The target is a lipocalin-like domain-containing protein from Chitinophagaceae.

Target sequence: MKKSFIAAFIFCSLLSSASCGHPAEVNITGNWRLDSIYDYYNGFSFTNKNPSPQEVYEYRDNNTVLRKGMGEQLEYRYHRNDSILSLSDQTGRPADEFVILHVDDNLMALKKNKSPLFGGKNQRRYEVRYFSRVQ

Starting minibinder sequence: QEEERRKEILDFFIKMTKFYREQLEKYEERRRKGKLSEEAEKKFKRFRKAFKEFLKEFMEYLKRQAQ

Predicted complex (target, then binder):
């Protein structure tokens, strides 16, 4: 419980600082553990702590990223253009597109805009995934 | 794909409902202990309203699926 409040507070502070930085300057290669997902829906928001236990993304120098978790490995290709991080599957089909909100040596925050759930015109929906660098 | 979207809607409904119940329990506990500030009351009221609006949209979605 105390660790969750501290982590949330640190995330909020880092996001504020990141609006002034240049995320493209930090190398994202290495291993990143998914710590939490922030979900936003029309002013309603919540954070899921430990959404996929031990899910780790390994970004490699050859533009591949491995999603590891639940006893499986899935390979994607990634491309970074400024603050946009795009993932595609092995056939070249788009898999995910993120906006890098913040990245430093220890923390990465990726935002994904999501389609409306019910087709409403006033529905704004997105998620932010928070990662910690690990060995 | 309509099947993939249906799964996404159901998954989100489950997450929203679970989260709402957890927040309601915390709110009621704080209210019983007299530790609920005026600001926290306003935040929870907005939160409850947003959840009710989501439920209305979800019920309308279910009605359309039954047609």

Every structure and binding effect described here is a computational prediction, not a measurement.

## Mutant 1: position 54

Replacing phenylalanine 54 with tryptophan, in the binder's second helix, is predicted to be deleterious. Neither the starting design nor the mutant settles into a reliable pose, so contacts cannot explain the difference. The starting design remains the incumbent, the best design so far.

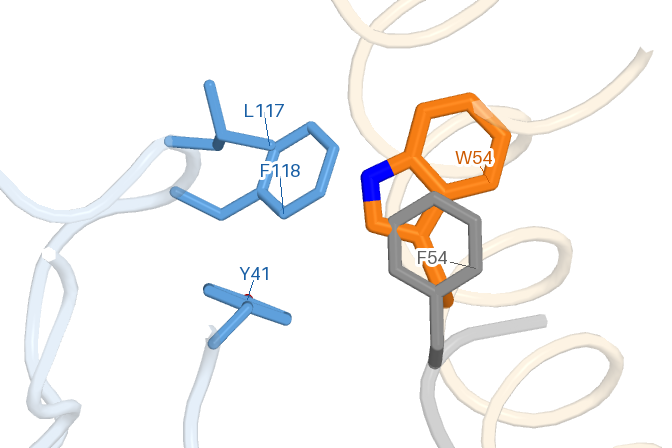
Phenylalanine 54 to tryptophan near target Tyr41, Leu117 and Phe118, with the old side chain in gray, the new one in orange and target residues in blue. These views use one predicted model apiece and draw its polar contacts as dashes; only those that persist from model to model count as bonds in the text.

## Mutant 2: position 23

Changing glutamine 23 to lysine, in the first helix, yields a mutant that outperforms the incumbent in silico. The replacement adds a positive charge, but Lys23 has no consistent partner on the target, leaving the gain unexplained. It is carried forward.

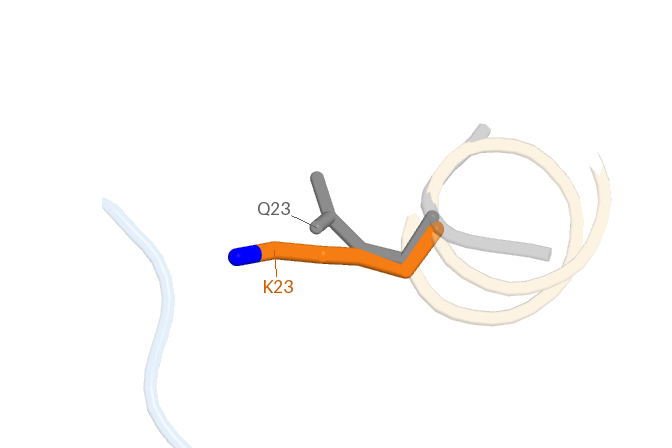
Glutamine 23 to lysine, with no target residue near enough to draw.

## Mutant 3: position 57

With glutamate 57 changed to tyrosine in the second helix, the binder is predicted to bind far better. The glutamate hydrogen-bonds to target Tyr41 and rests against Phe118. The tyrosine gives up that bond but lies against both Phe118 and Lys121, and its ring plausibly suits an aromatic neighbor and a lysine's hydrocarbon stem better than a carboxylate does.

Contacts also appear elsewhere. Binder Lys23 now meets target Phe44 and hydrogen-bonds to the backbone of Ser45, while binder Glu60 forms a salt bridge with target Lys121. This mutant becomes the incumbent.

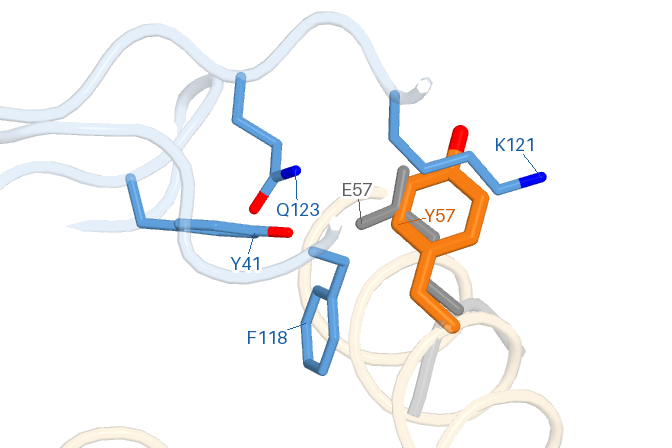
Glutamate 57 to tyrosine, beside target Tyr41, Phe118 and Lys121.

## Mutant 4: position 57

The replacement of tyrosine 57 with threonine is predicted to be strongly deleterious. Threonine still touches target Phe118 and Lys121, but in the other helix Phe19 loses target Thr47 and Asn48, and Tyr20 loses target Phe44. A small, branched side chain may support the overall binding arrangement less well than a broad ring, even with the same neighbors. Tyr57 stays.

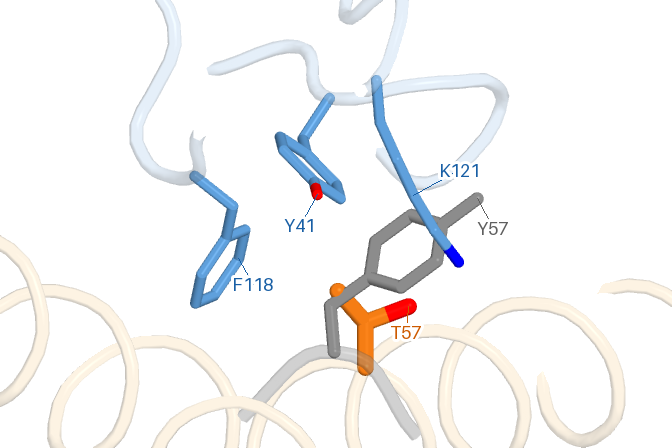
Tyrosine 57 to threonine, with target Tyr41, Phe118 and Lys121.

## Mutant 5: position 5

A mutant carrying arginine 5 to phenylalanine, early in the first helix, underperforms badly in silico. The arginine donates a hydrogen bond to the backbone of target Leu117, in a loop. Phenylalanine has no side-chain donor, which may be why the mutant lacks a dependable pose. The incumbent is kept.

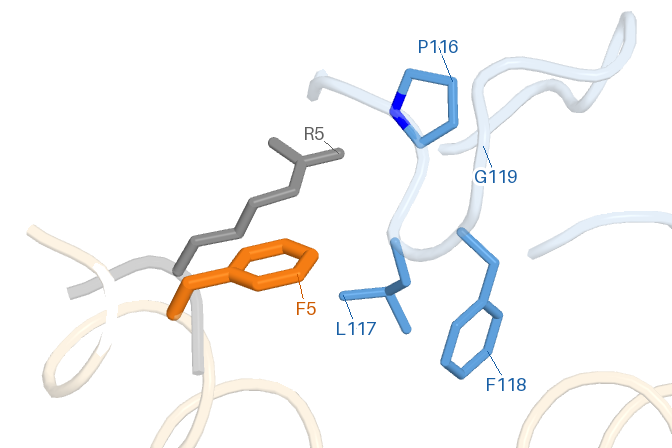
Arginine 5 to phenylalanine, next to target Pro116, Leu117 and Phe118.

## Mutant 6: position 47

Far worse binding is predicted when phenylalanine 47, in the second helix, becomes isoleucine. The original ring sits against target Phe44, whereas the mutant cannot be placed with confidence. Hydrophobicity alone is evidently insufficient, and isoleucine's branching close to the backbone may fit this site poorly. The replacement is dropped.

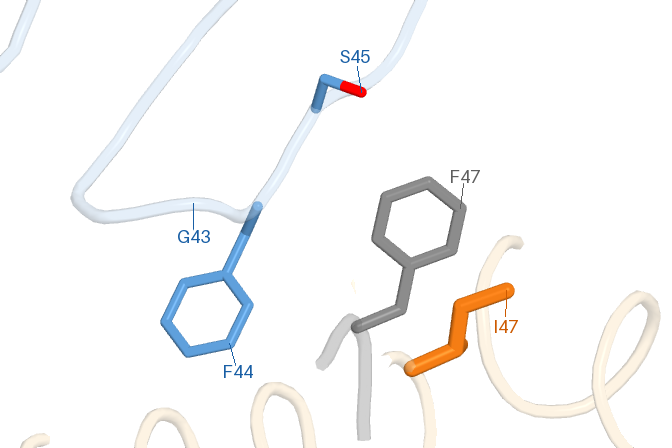
Phenylalanine 47 to isoleucine, near target Gly43, Phe44 and Ser45.

## Mutant 7: position 51

Exchanging phenylalanine 51 for tyrosine, one helical turn further along, is predicted to be highly deleterious. Either ring contacts target Phe44. However, binder Lys23 loses both Phe44 and its bond to the Ser45 backbone, and binder Tyr57 loses target Lys121. The added hydroxyl may shift the helices enough to disturb these other contacts. Phe51 is retained.

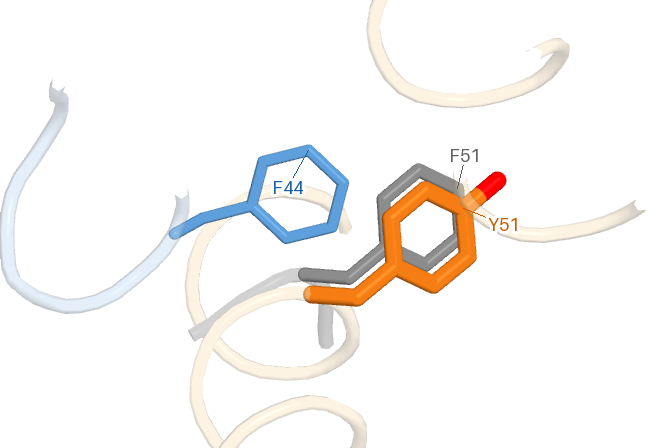
Phenylalanine 51 to tyrosine, beside target Phe44.

## Mutant 8: position 54

The mutant with phenylalanine 54 changed to tyrosine is predicted to bind much worse. In the incumbent, Phe54 nestles against target Tyr41 and Phe118, joining a strand and a loop. With tyrosine, no reliable pose emerges. A hydroxyl needs both room and a hydrogen-bonding partner, and this aromatic cluster may offer neither. The incumbent stands.

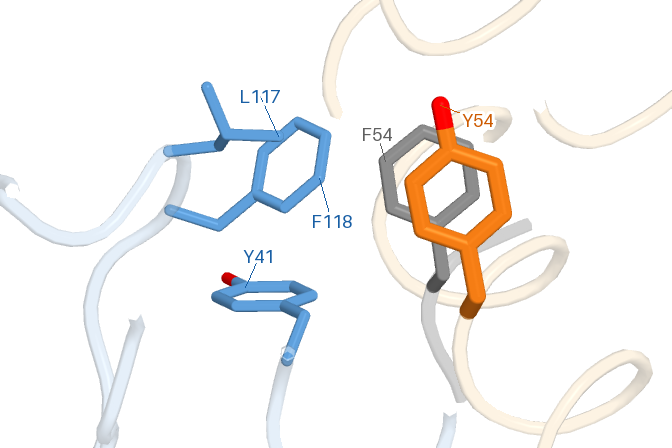
Phenylalanine 54 to tyrosine, among target Tyr41, Leu117 and Phe118.

## Mutant 9: position 12

In the first helix, changing phenylalanine 12 to tyrosine makes the design underperform by a wide margin in silico. Phe12 contacts target Tyr41, Phe46 and Leu117, a largely nonpolar group, and the mutant's placement is uncertain. Crowding, or the cost of burying a polar group, could account for this. Phe12 is kept.

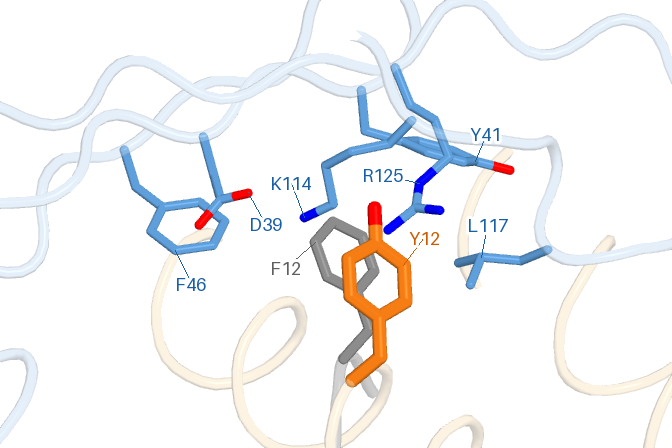
Phenylalanine 12 to tyrosine, overlaid on the earlier design's pose near target Tyr41, Phe46 and Leu117.

## Mutant 10: positions 9, 50, 54 and 58

This mutant combines isoleucine 9 to phenylalanine, alanine 50 to asparagine, phenylalanine 54 to valine and phenylalanine 58 to valine. Together they are predicted to be severely deleterious.

In the incumbent, Ile9 touches target Leu117 and Phe118, Ala50 touches Phe44, Phe54 touches Tyr41 and Phe118, and Phe58 touches Phe118. The mutant has no trustworthy pose. Enlarging the first two side chains while shrinking the others probably spoils the fit, although no single replacement can be blamed. None is adopted.

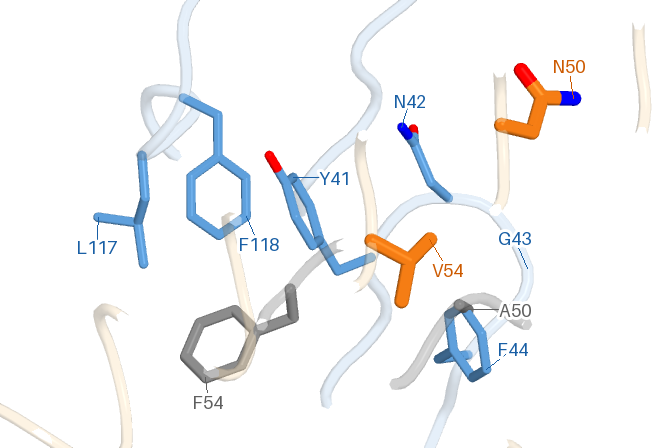
Phenylalanine 54 to valine and alanine 50 to asparagine, with target Tyr41, Phe44 and Phe118.

## Mutant 11: position 47

When phenylalanine 47 becomes tyrosine, the mutant is predicted to bind far worse. The incumbent's ring contacts target Phe44, but the mutant finds no secure pose despite remaining aromatic. Since isoleucine also fares poorly, shape may matter more here than chemical class, with tyrosine simply too long. The incumbent is unchanged.

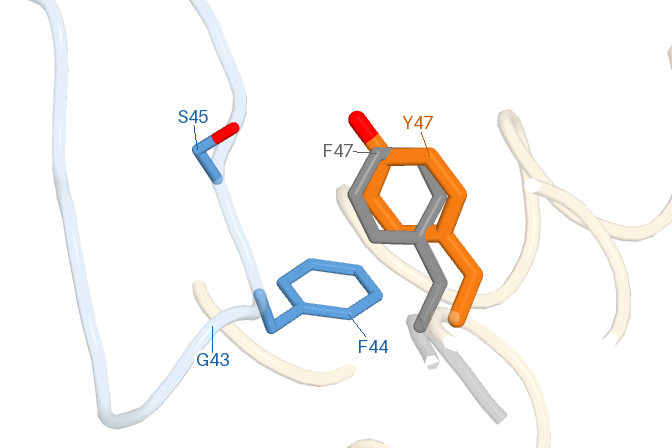
Phenylalanine 47 to tyrosine, superimposed on the earlier design's pose by target Gly43, Phe44 and Ser45.

## Mutant 12: position 54

Phenylalanine 54 to tryptophan, now made in the current incumbent, underperforms sharply in silico. The phenylalanine's fit against target Tyr41 and Phe118 gives way to an uncertain pose. Tryptophan and tyrosine are both larger and more polar, and valine appears only in another unfavorable mutant, suggesting a site closely matched to a plain phenyl ring. Phe54 remains.

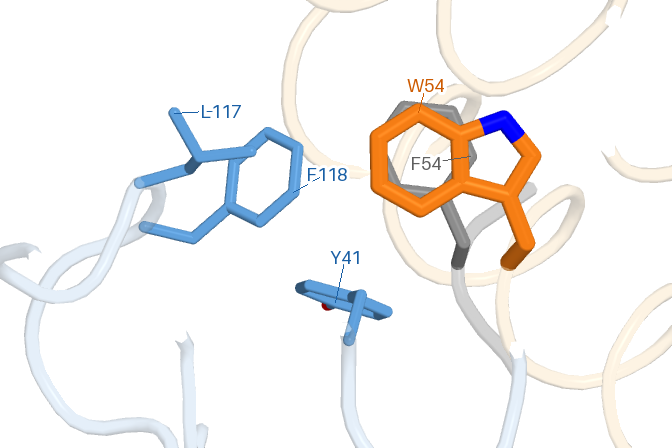
Phenylalanine 54 to tryptophan, overlaid on the earlier design's pose with target Tyr41, Leu117 and Phe118.

## Mutant 13: position 60

Shortening glutamate 60 to aspartate, late in the second helix, is predicted to be very deleterious. Glu60 forms a salt bridge with target Lys121, whereas aspartate makes no lasting contact. Binder Tyr57 also loses Lys121, and binder Lys23 loses target Phe44 and Ser45. The charge is unchanged, so the likely problem is that aspartate, one methylene shorter, cannot reach as far. Glu60 is retained.

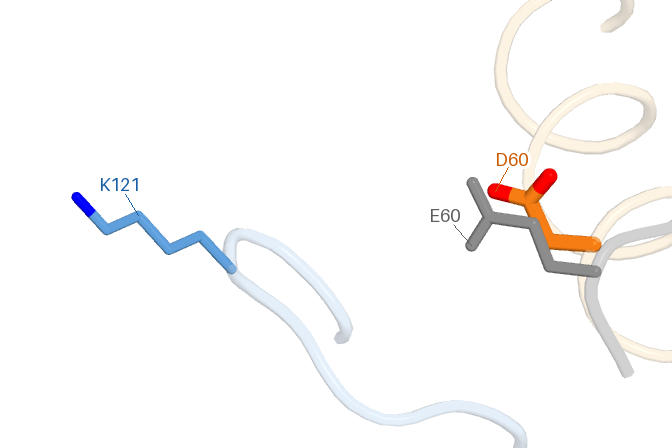
Glutamate 60 to aspartate, near target Lys121.

## Mutant 14: positions 5, 15, 33 and 47

Arginine 5 to lysine, lysine 15 to glutamine, lysine 33 to serine and phenylalanine 47 to asparagine are introduced together. The combination is predicted to be beneficial.

Lys5 still donates a hydrogen bond to the target backbone, now at Pro116 instead of Leu117. Gln15 preserves the contact with target Phe46, and position 33 has no regular target partner before or after. Asn47 maintains contact with target Phe44 and adds a hydrogen bond to the Ser45 backbone. Binder Arg46 and Ala50 also come to rest against target Gly43.

Position 47 therefore need not be aromatic. A compact amide may let the helix approach more closely while bonding to the strand, but the gain cannot be assigned to any one replacement. All four pass into the new incumbent.

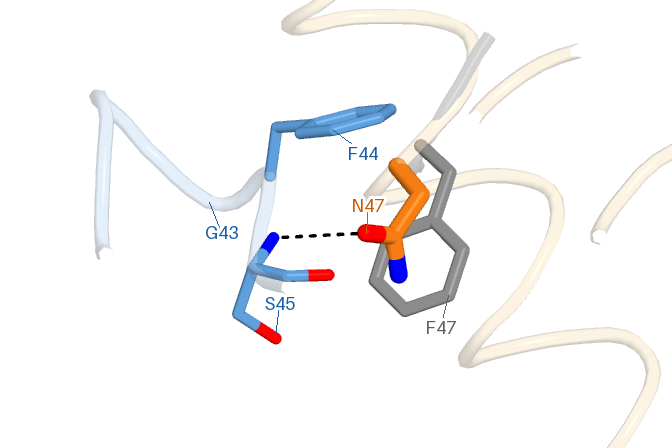
Phenylalanine 47 to asparagine, beside target Gly43, Phe44 and Ser45.

## Mutant 15: position 48

Swapping arginine 48 for lysine in the second helix is predicted to be essentially neutral. Neither side chain engages the target consistently and the charge is conserved, so little change is to be expected. The incumbent keeps Arg48.

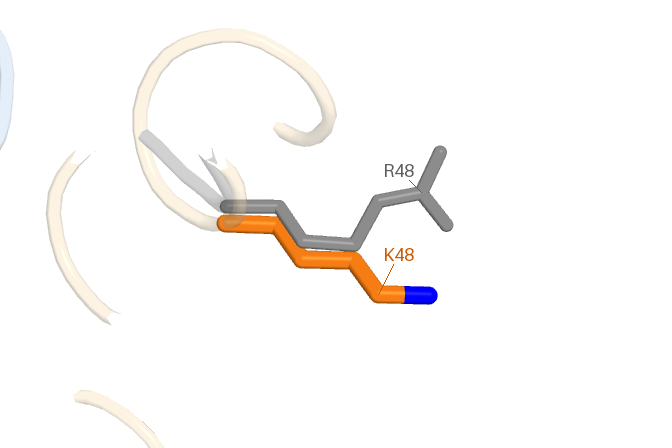
Arginine 48 to lysine, with no target residue close enough to show.

## Mutant 16: positions 5, 16, 19 and 61

Here the replacements are lysine 5 to isoleucine, methionine 16 to arginine, phenylalanine 19 to leucine and tyrosine 61 to phenylalanine. The mutant is predicted to bind far worse.

It also adopts a different pose. Ile5 cannot make the lysine's bond to target Pro116, and Leu19 holds none of the phenylalanine's contacts with target Phe44, Phe46, Thr47 and Asn48. Position 16 moves from target Tyr41 and Phe44 to Phe118, while position 61 moves from Phe118 to Phe44. Introducing a charge among aromatic rings and removing a broad anchor may both contribute, though their effects cannot be separated. The set is discarded.

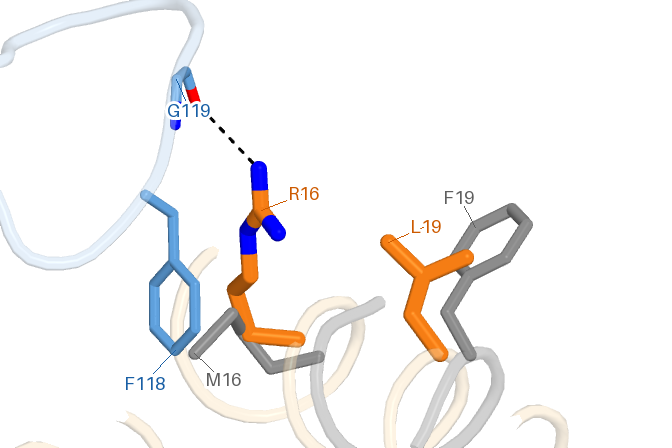
Methionine 16 to arginine and phenylalanine 19 to leucine, with the old binder laid onto the new pose near target Phe118 and Gly119.

## Mutant 17: positions 19, 46, 47 and 50

A mutant bearing phenylalanine 19 to histidine, arginine 46 to phenylalanine, asparagine 47 to aspartate and alanine 50 to threonine greatly underperforms the incumbent in silico.

No convincing pose remains. Histidine is smaller and more polar than the ring that spans target Phe44, Phe46, Thr47 and Asn48. Phenylalanine puts a rigid ring where Arg46 meets target Gly43. Aspartate lacks the amide donor with which Asn47 presumably bonds to the target's Ser45 backbone, and threonine adds bulk where Ala50 fits against target Asn42, Gly43 and Phe44. Any of these could be responsible, and the incumbent is kept.

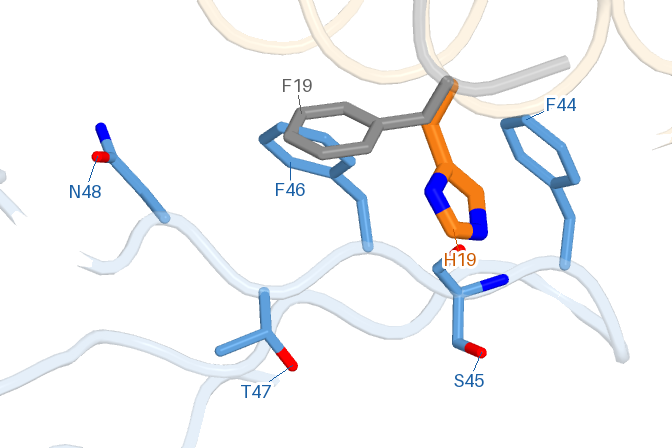
Phenylalanine 19 to histidine, near target Phe44, Phe46, Thr47 and Asn48.

## What the target favors

The best design overall is mutant 14, which has a confidently modelled interface and is predicted to bind far better than the starting design. It carries Lys5, Gln15, Lys23, Ser33, Asn47 and Tyr57.

Final sequence: QEEEKRKEILDFFIQMTKFYREKLEKYEERRRSGKLSEEAEKKFKRNRKAFKEFLKYFMEYLKRQAQ

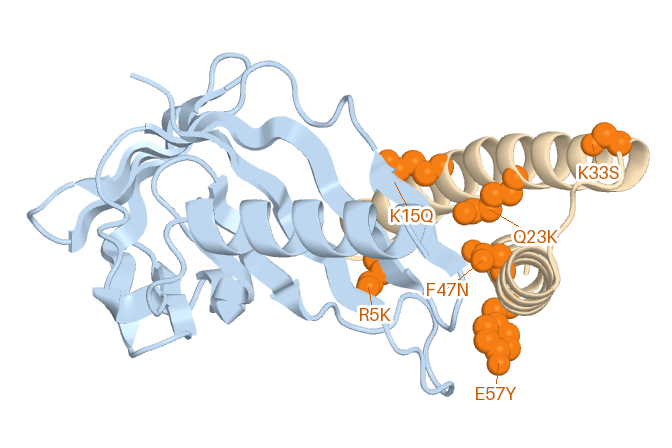
The final complex, with the target in pale blue, the binder in pale orange and side chains that differ from the start as orange spheres.

The predictions favor a closely fitted, largely aromatic face covering two target regions, Tyr41 to Asn48 and the loop around Leu117 and Phe118. Binder Met16, Phe19, Tyr20 and Phe51 gather around target Phe44, while binder Ile9, Phe54, Tyr57, Phe58 and Tyr61 surround target Phe118. Binder Phe12 and Phe54 link the two regions. Single replacements support plain phenylalanine at 12, 51 and 54 and tyrosine at 57. Evidence for a large ring at 19 and a small alanine at 50 comes only from combined replacements.

Around this core, the models favor polar side chains with suitable reach: lysine or arginine at 5 for the target's loop backbone, and Lys23 and Asn47 for the backbone of target Ser45. Binder Glu8 pairs with target Arg125 and binder Glu53 hydrogen-bonds to target Asn42, though neither is tested. Glutamate is preferred to aspartate at 60, even though its salt bridge is not a steady feature of the final model.

The predictions argue against adding hydroxyls or bulk to the interface phenylalanines, shortening positions 57 or 60, placing a nonpolar residue at 5, and using isoleucine or tyrosine at 47. At this interface, even chemically conservative replacements can carry a large predicted cost.